User: What surface does this minibinder cover on NrdR, a bacterial transcriptional repressor?

Target: MRCPMCGLDDDKVVESRPAENGNAIRRRRECLGCHFRFTTFERSEGALRVLKRSGEREPFLREKVEGGLRAACKNRPITEADLERLVDELEQKVRAKGSLIQSSEIGVLILEGLAQLDQVAYMRFASVYKDFTGLADFQREVMMLEKTTQPKHRRRRKDDV

Starting binder: MSIKKIILKILLEIVAEVGMPLLRAFRERYRFFYFDDDDDDDHDYDFYDDFDDDDDDEFDEEFNRQIELMIELVRLLNQ

Structure prediction before any mutation:
Amino acid sequence: MRCPMCGLDDDKVVESRPAENGNAIRRRRECLGCHFRFTTFERSEGALRVLKRSGEREPFLREKVEGGLRAACKNRPITEADLERLVDELEQKVRAKGSLIQSSEIGVLILEGLAQLDQVAYMRFASVYKDFTGLADFQREVMMLEKTTQPKHRRRRKDDV
Amino acid sequence: MSIKKIILKILLEIVAEVGMPLLRAFRERYRFFYFDDDDDDDHDYDFYDDFDDDDDDEFDEEFNRQIELMIELVRLLNQ
Repeated sequence: MRCPMCGLDDDKVVESRPAENGNAIRRRRECLGCHFRFTTFERSEGALRVLKRSGEREPFLREKVEGGLRAACKNRPITEADLERLVDELEQKVRAKGSLIQSSEIGVLILEGLAQLDQVAYMRFASVYKDFTGLADFQREVMMLEKTTQPKHRRRRKDDV
Repeated sequence: MSIKKIILKILLEIVAEVGMPLLRAFRERYRFFYFDDDDDDDHDYDFYDDFDDDDDDEFDEEFNRQIELMIELVRLLNQ
């Protein structure tokens, strides 16, 4: 497999295990050139479908997800490796949900990933996904972003007497 | 409402006069991701955007600054 870090197509599998309820094989690989470790998934050829807002269905296309993410991340300090990792994780989560997924669920997964990477990219994507019509939508989304990126407020209630 | 919150609200509304139209333009340009209402993808891909619009980096830089400022103003309002 081509190494995502250095591009050398020479690696060894260090671990294999079932994934996605037996529908995939997760492999941990190590590049023999740069020793970078990365994860790959093997799946049988099958049709994962996306149920669009209109009620129509289309094939899941990794390229469509990548294109949307690149548009949201334009001129942001996000590396190609970060984008590829996000898309890989997203595809894994999508396929674990079965053979049909709603486009809204893909949008949520993308927003969850972007919240960890870049808040501006998050808001750019959210404006498309949630169809912002006014400032109030923007304000609400910033509050949601704060909630998902902040540590829980436990305030050490257990260490007090 | 405190004077600080009134000022922050006015500032947010002023910045939003620039930022919200930019978000709308972005949304309309990229409506076709996975959430498009149009199942007709017969658009020739916007290759002109891919090639001719490297200079749009200046626009996206300003766009990103406006969004970042709006995020900060909303946070200050919610302190």

Model: A mostly helical one. The binder's two helices cover a hydrophobic patch around target Val120, Met123, Leu135 and Phe138, bordered by Lys74, Asn75 and Arg124. The loop between them reaches toward target Val65 and Ile106. All structures and outcomes here are computed predictions, untested by experiment.

User: What does the first trial, F35M/F63W/N78I, do?

Model: Predicted affinity decreases. In the binder's loop, Met35 keeps target Tyr129 and adds Val128, but gives up Ser103 and Gly107. In the second helix, Trp63 still lies against target Arg124, and Ile78 adds target Glu146. No single change can be blamed, and the starting design remains the parent sequence.

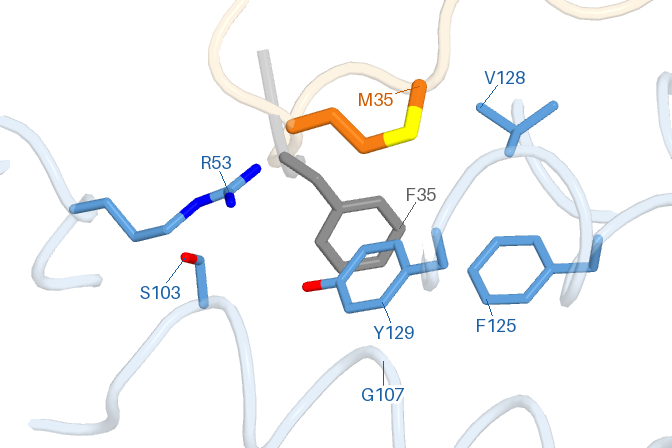
F35M near target Ser103, Val128 and Tyr129, with the old side chain gray, the new one orange and target residues blue. Throughout, dashed lines are the polar contacts of just the one model drawn; a bond that most other predictions lack is treated as absent in the text.

User: And D41V?

Model: It is predicted to be neutral and is not kept. Neither side chain at this loop position holds a steady contact, although binder Phe47 now meets target Gly67.

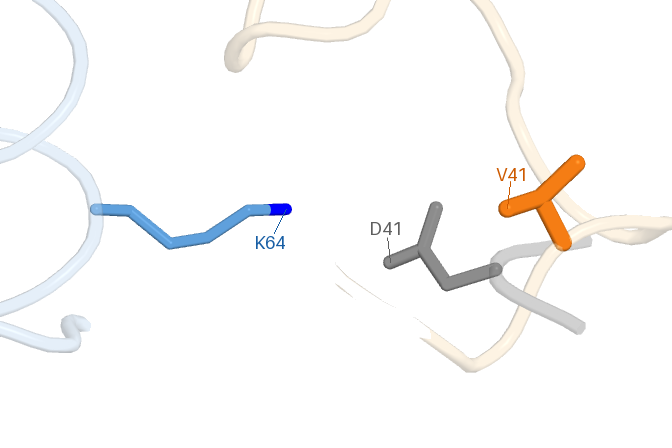
D41V with target Lys64.

User: What about D42S?

Model: The modelled interaction is essentially unchanged, so the parent sequence stays. Neither aspartate nor serine at this loop position engages the target.

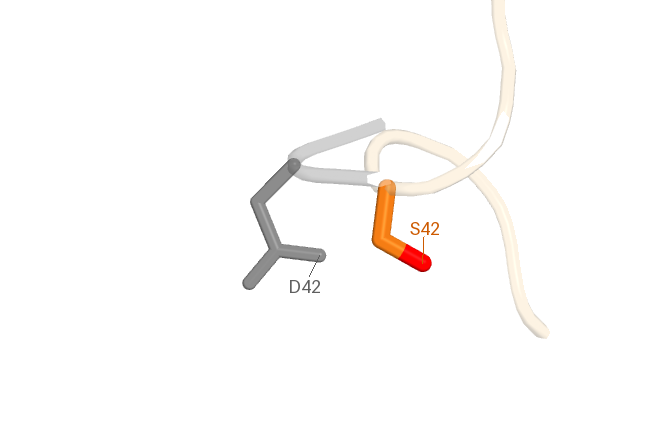
D42S, with no target residue close enough to draw.

User: How does F35L/D41H/D57E fare?

Model: The calculation shows no clear preference, and nothing carries forward. Binder Leu35 retains only target Tyr129, and His41 makes no lasting contact. In the second helix, Glu57 loses the backbone hydrogen bond to target Asn75. Target Lys74 trades its salt bridge from binder Asp60 to Asp53, so nearby acids may substitute for one another.

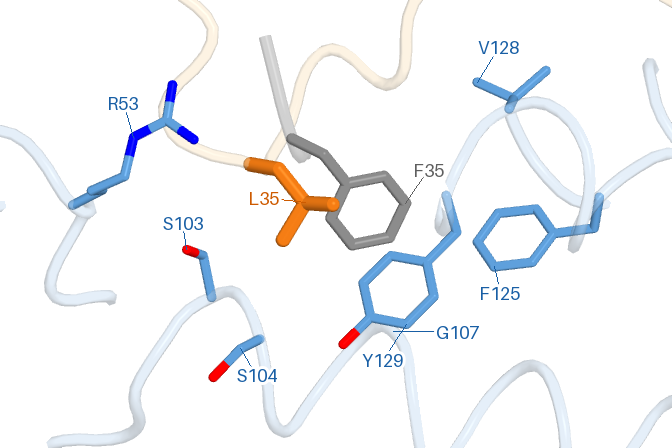
F35L near target Ser103, Gly107 and Tyr129.

User: What happens with N64Y?

Model: The modelled interaction gets weaker, and the change is dropped. From the second helix, binder Asn64 hydrogen-bonds to target Arg124 and the Lys74 backbone, and rests against Arg76 and Val120. Tyrosine keeps only Arg76. A compact amide can both donate and accept hydrogen bonds here, which a bulky ring probably cannot reproduce.

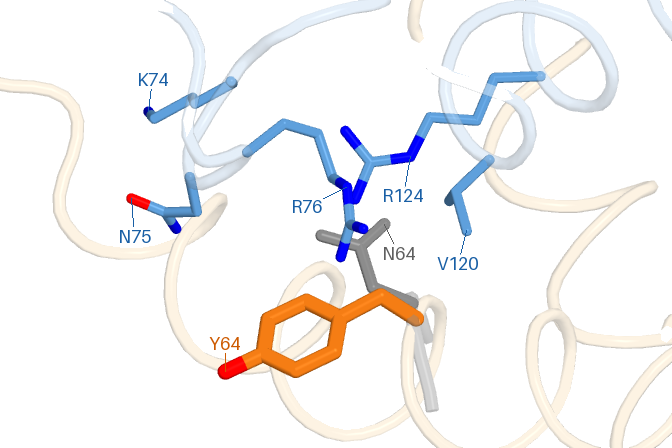
N64Y among target Lys74, Arg76, Val120 and Arg124.

User: And F26Y/D44F/V74T?

Model: Predicted affinity increases, making this the parent sequence. In the first helix, binder Tyr26 keeps phenylalanine's packing against target Arg124 and Val128, while its hydroxyl allows hydrogen bonds to the backbone of Ala71 and Ala72. Binder Phe44, in the loop, has no steady partner. In the second helix, Thr74 keeps target Gln139 and Val142 but leaves Phe138. The new hydrogen bonds are a plausible cause, though no change is isolated.

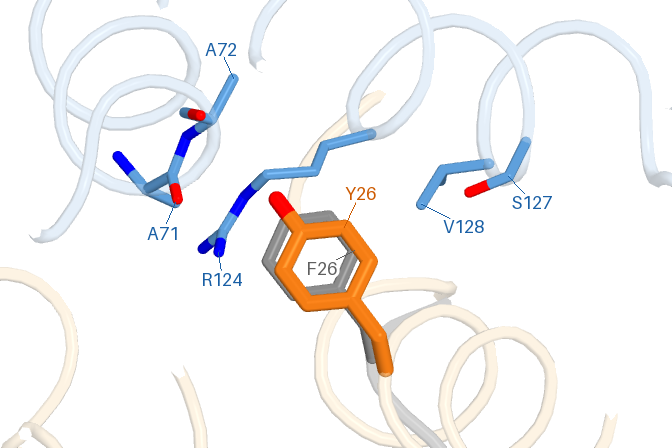
F26Y beside target Ala71, Ala72, Arg124 and Val128.

User: What does Y26A/F33Q/Y34L do?

Model: The calculation disfavors it, so it is set aside. Binder Ala26 loses all of tyrosine's contacts. The loop actually gains some: the backbones of Gln33 and Leu34 hydrogen-bond to target Lys52, and Leu34 nestles against Lys64, Val65, Ile106 and Phe125. Those gains apparently cannot offset removing the ring and its hydroxyl.

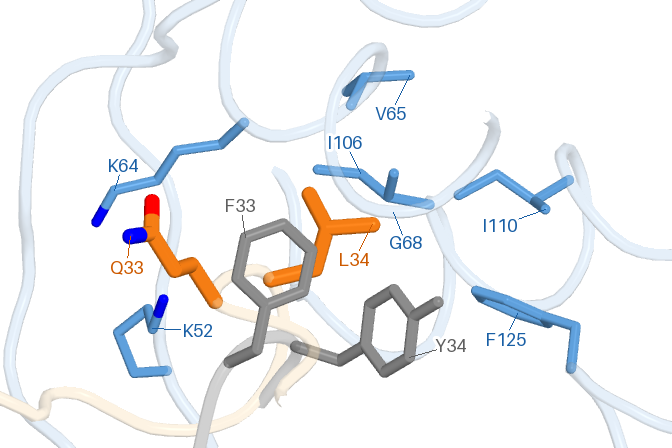
Y34L and F33Q near target Lys52, Lys64, Val65 and Ile106.

User: How about Y34W/F35M/D39E?

Model: Predicted affinity holds level, and the parent sequence stands. Binder Tyr34 only grazes target Val128, whereas Trp34 covers Gly68, Phe125 and Val128. Met35 loses phenylalanine's hold on target Ser103, Phe125 and Tyr129, and loop position 39 stays unengaged. The gain and loss may cancel.

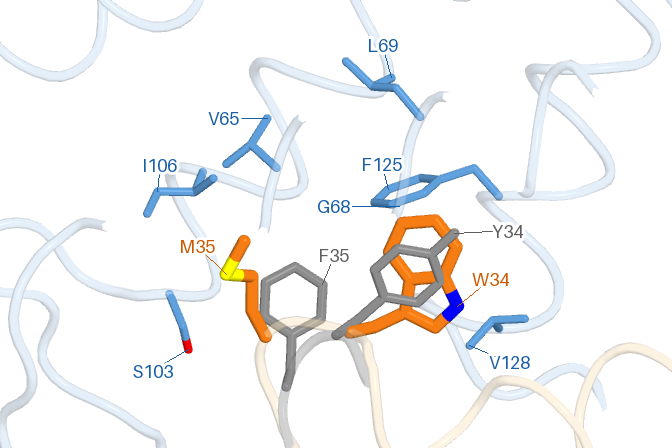
Y34W and F35M near target Gly68, Ser103, Phe125 and Val128.

User: What does D41V do on this parent sequence?

Model: It is predicted to be neutral and is left out. Valine finds no stable partner, though binder Phe33 picks up target Lys64 and binder Phe35 leaves target Ser103, suggesting a loosely placed loop.

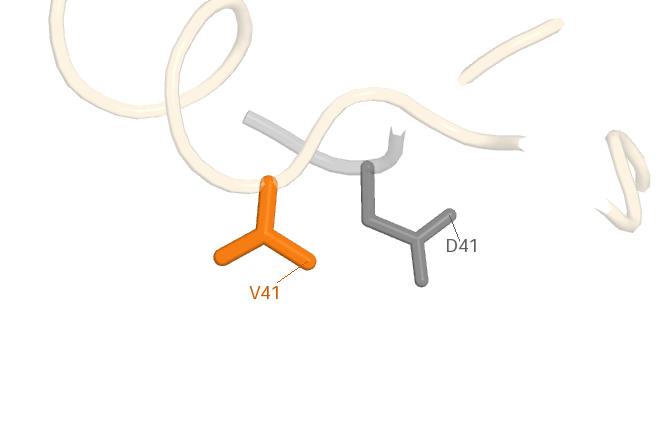
D41V, with the old binder laid onto the new pose and no target residue close enough to draw.

User: And Y26Q/D60T/N64F?

Model: It is predicted to be strongly deleterious and is discarded. No reliable bound arrangement emerges, so the new contacts are unknown. Binder Tyr26, Asp60 and Asn64 all meet target Arg124, through packing, a salt bridge and a hydrogen bond respectively. Replacing them together probably dismantles that network.

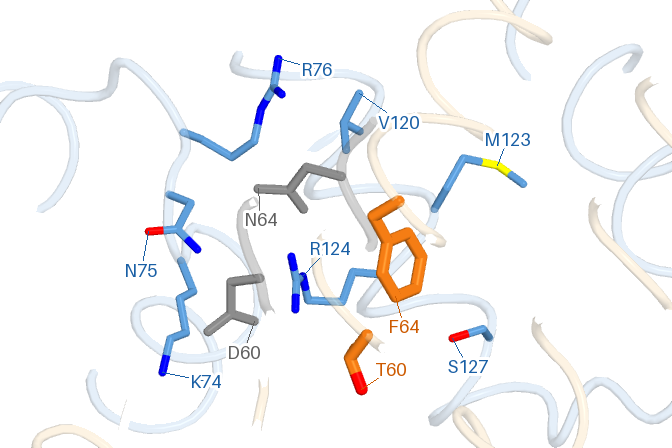
N64F and D60T near target Lys74, Asn75 and Arg124.

User: What comes of M20R/M70L/I71A?

Model: Predicted affinity decreases sharply, and the parent sequence is retained. In the first helix, binder Arg20 swaps methionine's packing on target Gly134 and Leu135 for a hydrogen bond to the Thr133 backbone. In the second, Leu70 still touches target Phe138, but Ala71 loses Met123 and Phe138, keeping only Val142. Binder Tyr26 also loses its bonds to target Ala71 and Ala72. Adding charge and removing bulk probably both suit this hydrophobic patch poorly.

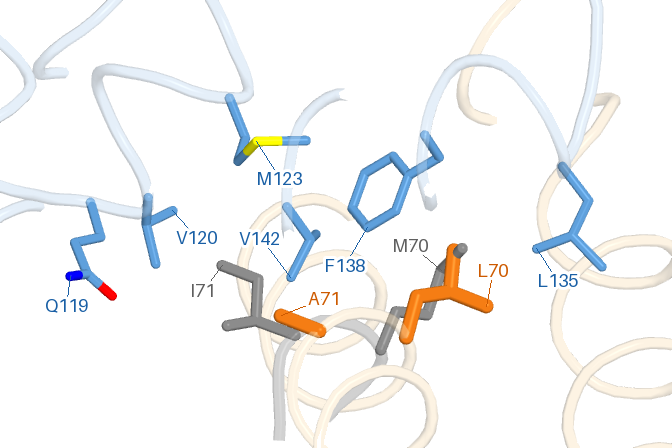
I71A and M70L facing target Met123, Phe138 and Val142.

User: What about F63L?

Model: The modelled interaction gets stronger, and this becomes the parent sequence. Binder Leu63 lies against target Arg124, as phenylalanine does. Elsewhere, binder Met20 gains target Phe138, and binder Phe35 gains target Ile106 and Ile110. A smaller side chain may let the binder settle better, but the local contact does not explain the result.

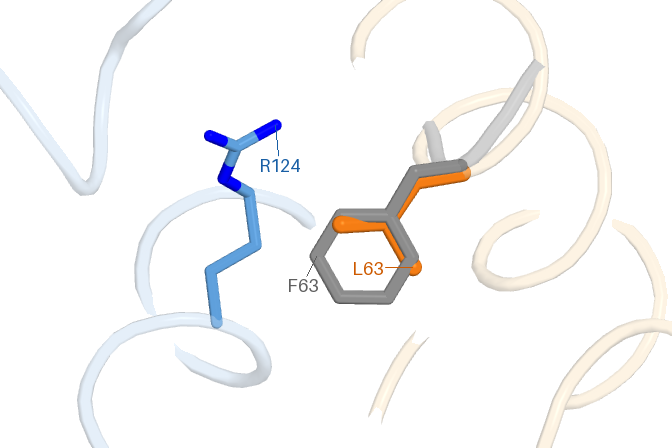
F63L against target Arg124.

User: And D41V with Leu63 in place?

Model: Predicted affinity barely moves, so Asp41 stays. Valine again has no steady contact. Binder Asp57 gains a salt bridge to target Lys74, while binder Phe35 slips off target Ile110.

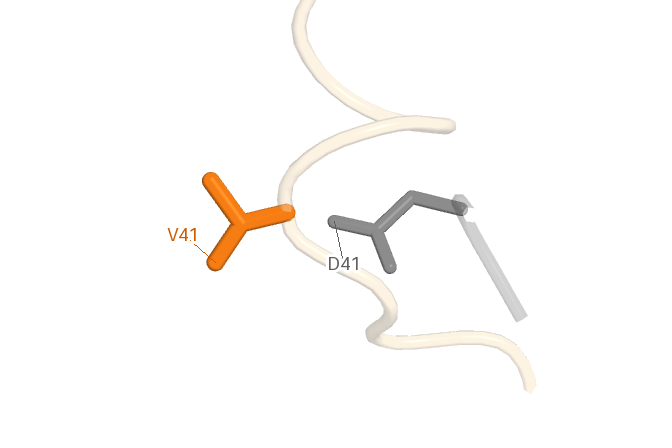
D41V, with the old binder overlaid on the new pose and no target residue near enough to show.

User: How does K4R/D42S/D56S turn out?

Model: The calculation is indifferent, and none is adopted. Binder positions 4, in the first helix, and 42 lack steady contacts before and after. Position 56, in the second helix, only brushes target Lys74 with either side chain, so its charge seems dispensable.

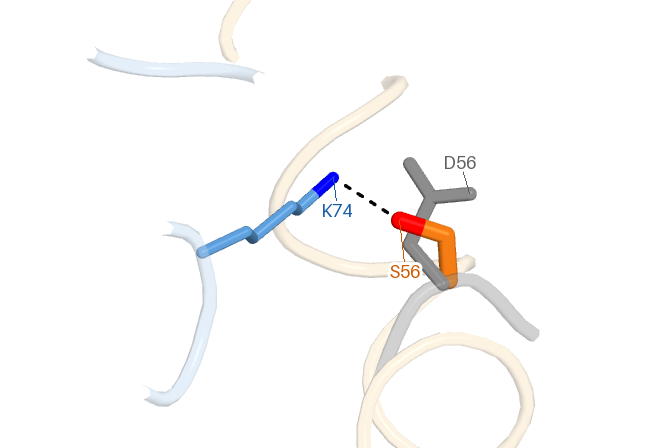
D56S near target Lys74.

User: What does E68D/M70Q/L77W do?

Model: It is disfavored by the calculation and not kept. All three sit in the binder's second helix. The shorter Asp68 loses the salt bridge to target Arg76 and hydrogen-bonds to Gln119 instead. Gln70 puts a polar amide against target Phe138, and Trp77 loses leucine's faint touch on target Gln139. The lost salt bridge or the added polarity could be responsible.

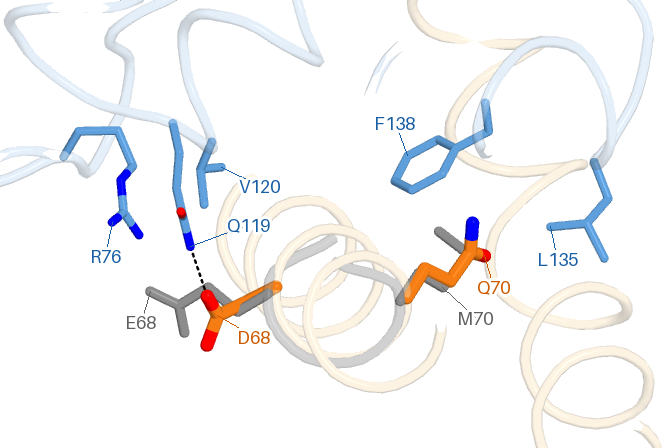
E68D and M70Q near target Arg76, Gln119 and Phe138.

User: And F33Y/F35M/N78S?

Model: The set is predicted to be neutral, leaving the parent sequence as it is. Binder Tyr33 gains target Gly67 and Gly68, while Met35 keeps Ile106 but loses Lys64, Val65 and Ile110, perhaps an even trade. Binder Ser78 touches target Met143 just as asparagine does.

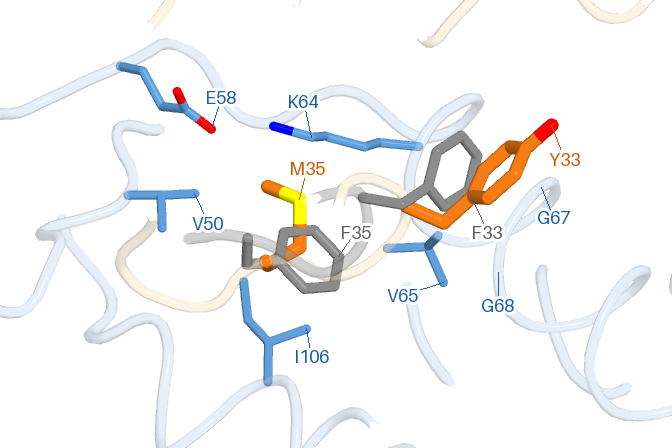
F35M and F33Y near target Lys64, Val65, Gly68 and Ile106.

User: Which design is best overall?

Model: The one carrying F26Y/D44F/V74T/F63L, which has a confidently modelled interface and higher predicted affinity than the start.

Final binder: MSIKKIILKILLEIVAEVGMPLLRAYRERYRFFYFDDDDDDDHFYDFYDDFDDDDDDEFDEELNRQIELMIELTRLLNQ

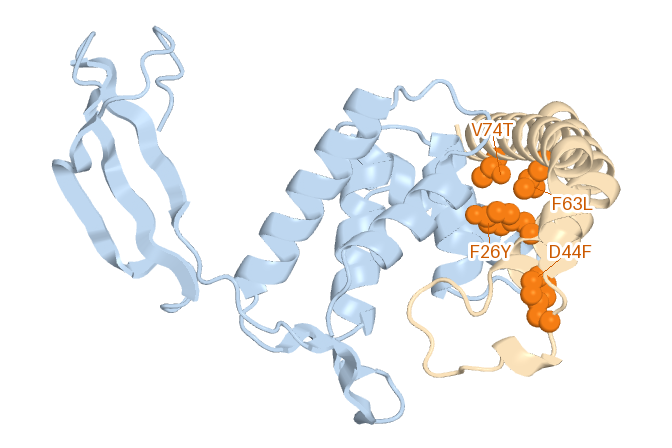
The final complex, with the target pale blue, the binder pale orange and side chains that differ from the start as orange spheres.

User: So what does this target want from a binder?

Model: The predictions favor hydrophobic side chains at binder positions 20, 67, 70 and 71, covering target Met123, Leu135 and Phe138. Around target Arg124, they favor Asn64 for hydrogen bonds, Asp60 for a salt bridge, leucine over phenylalanine at 63, and Tyr26, which also reaches the target backbone at Ala71 and Ala72. Binder Arg27, Glu68 and Arg75 supply salt bridges to target Asp131, Arg76 and Glu146.

The loop is more forgiving: positions 33 to 35 accept several large side chains, and the changes tried at 39, 41 and 42 matter little. The calculation argues against an aromatic ring at 64. Judging only from combined changes, it also disfavors losing the ring at 26, shortening 68 or 71, and placing charged or polar groups at 20 or 70.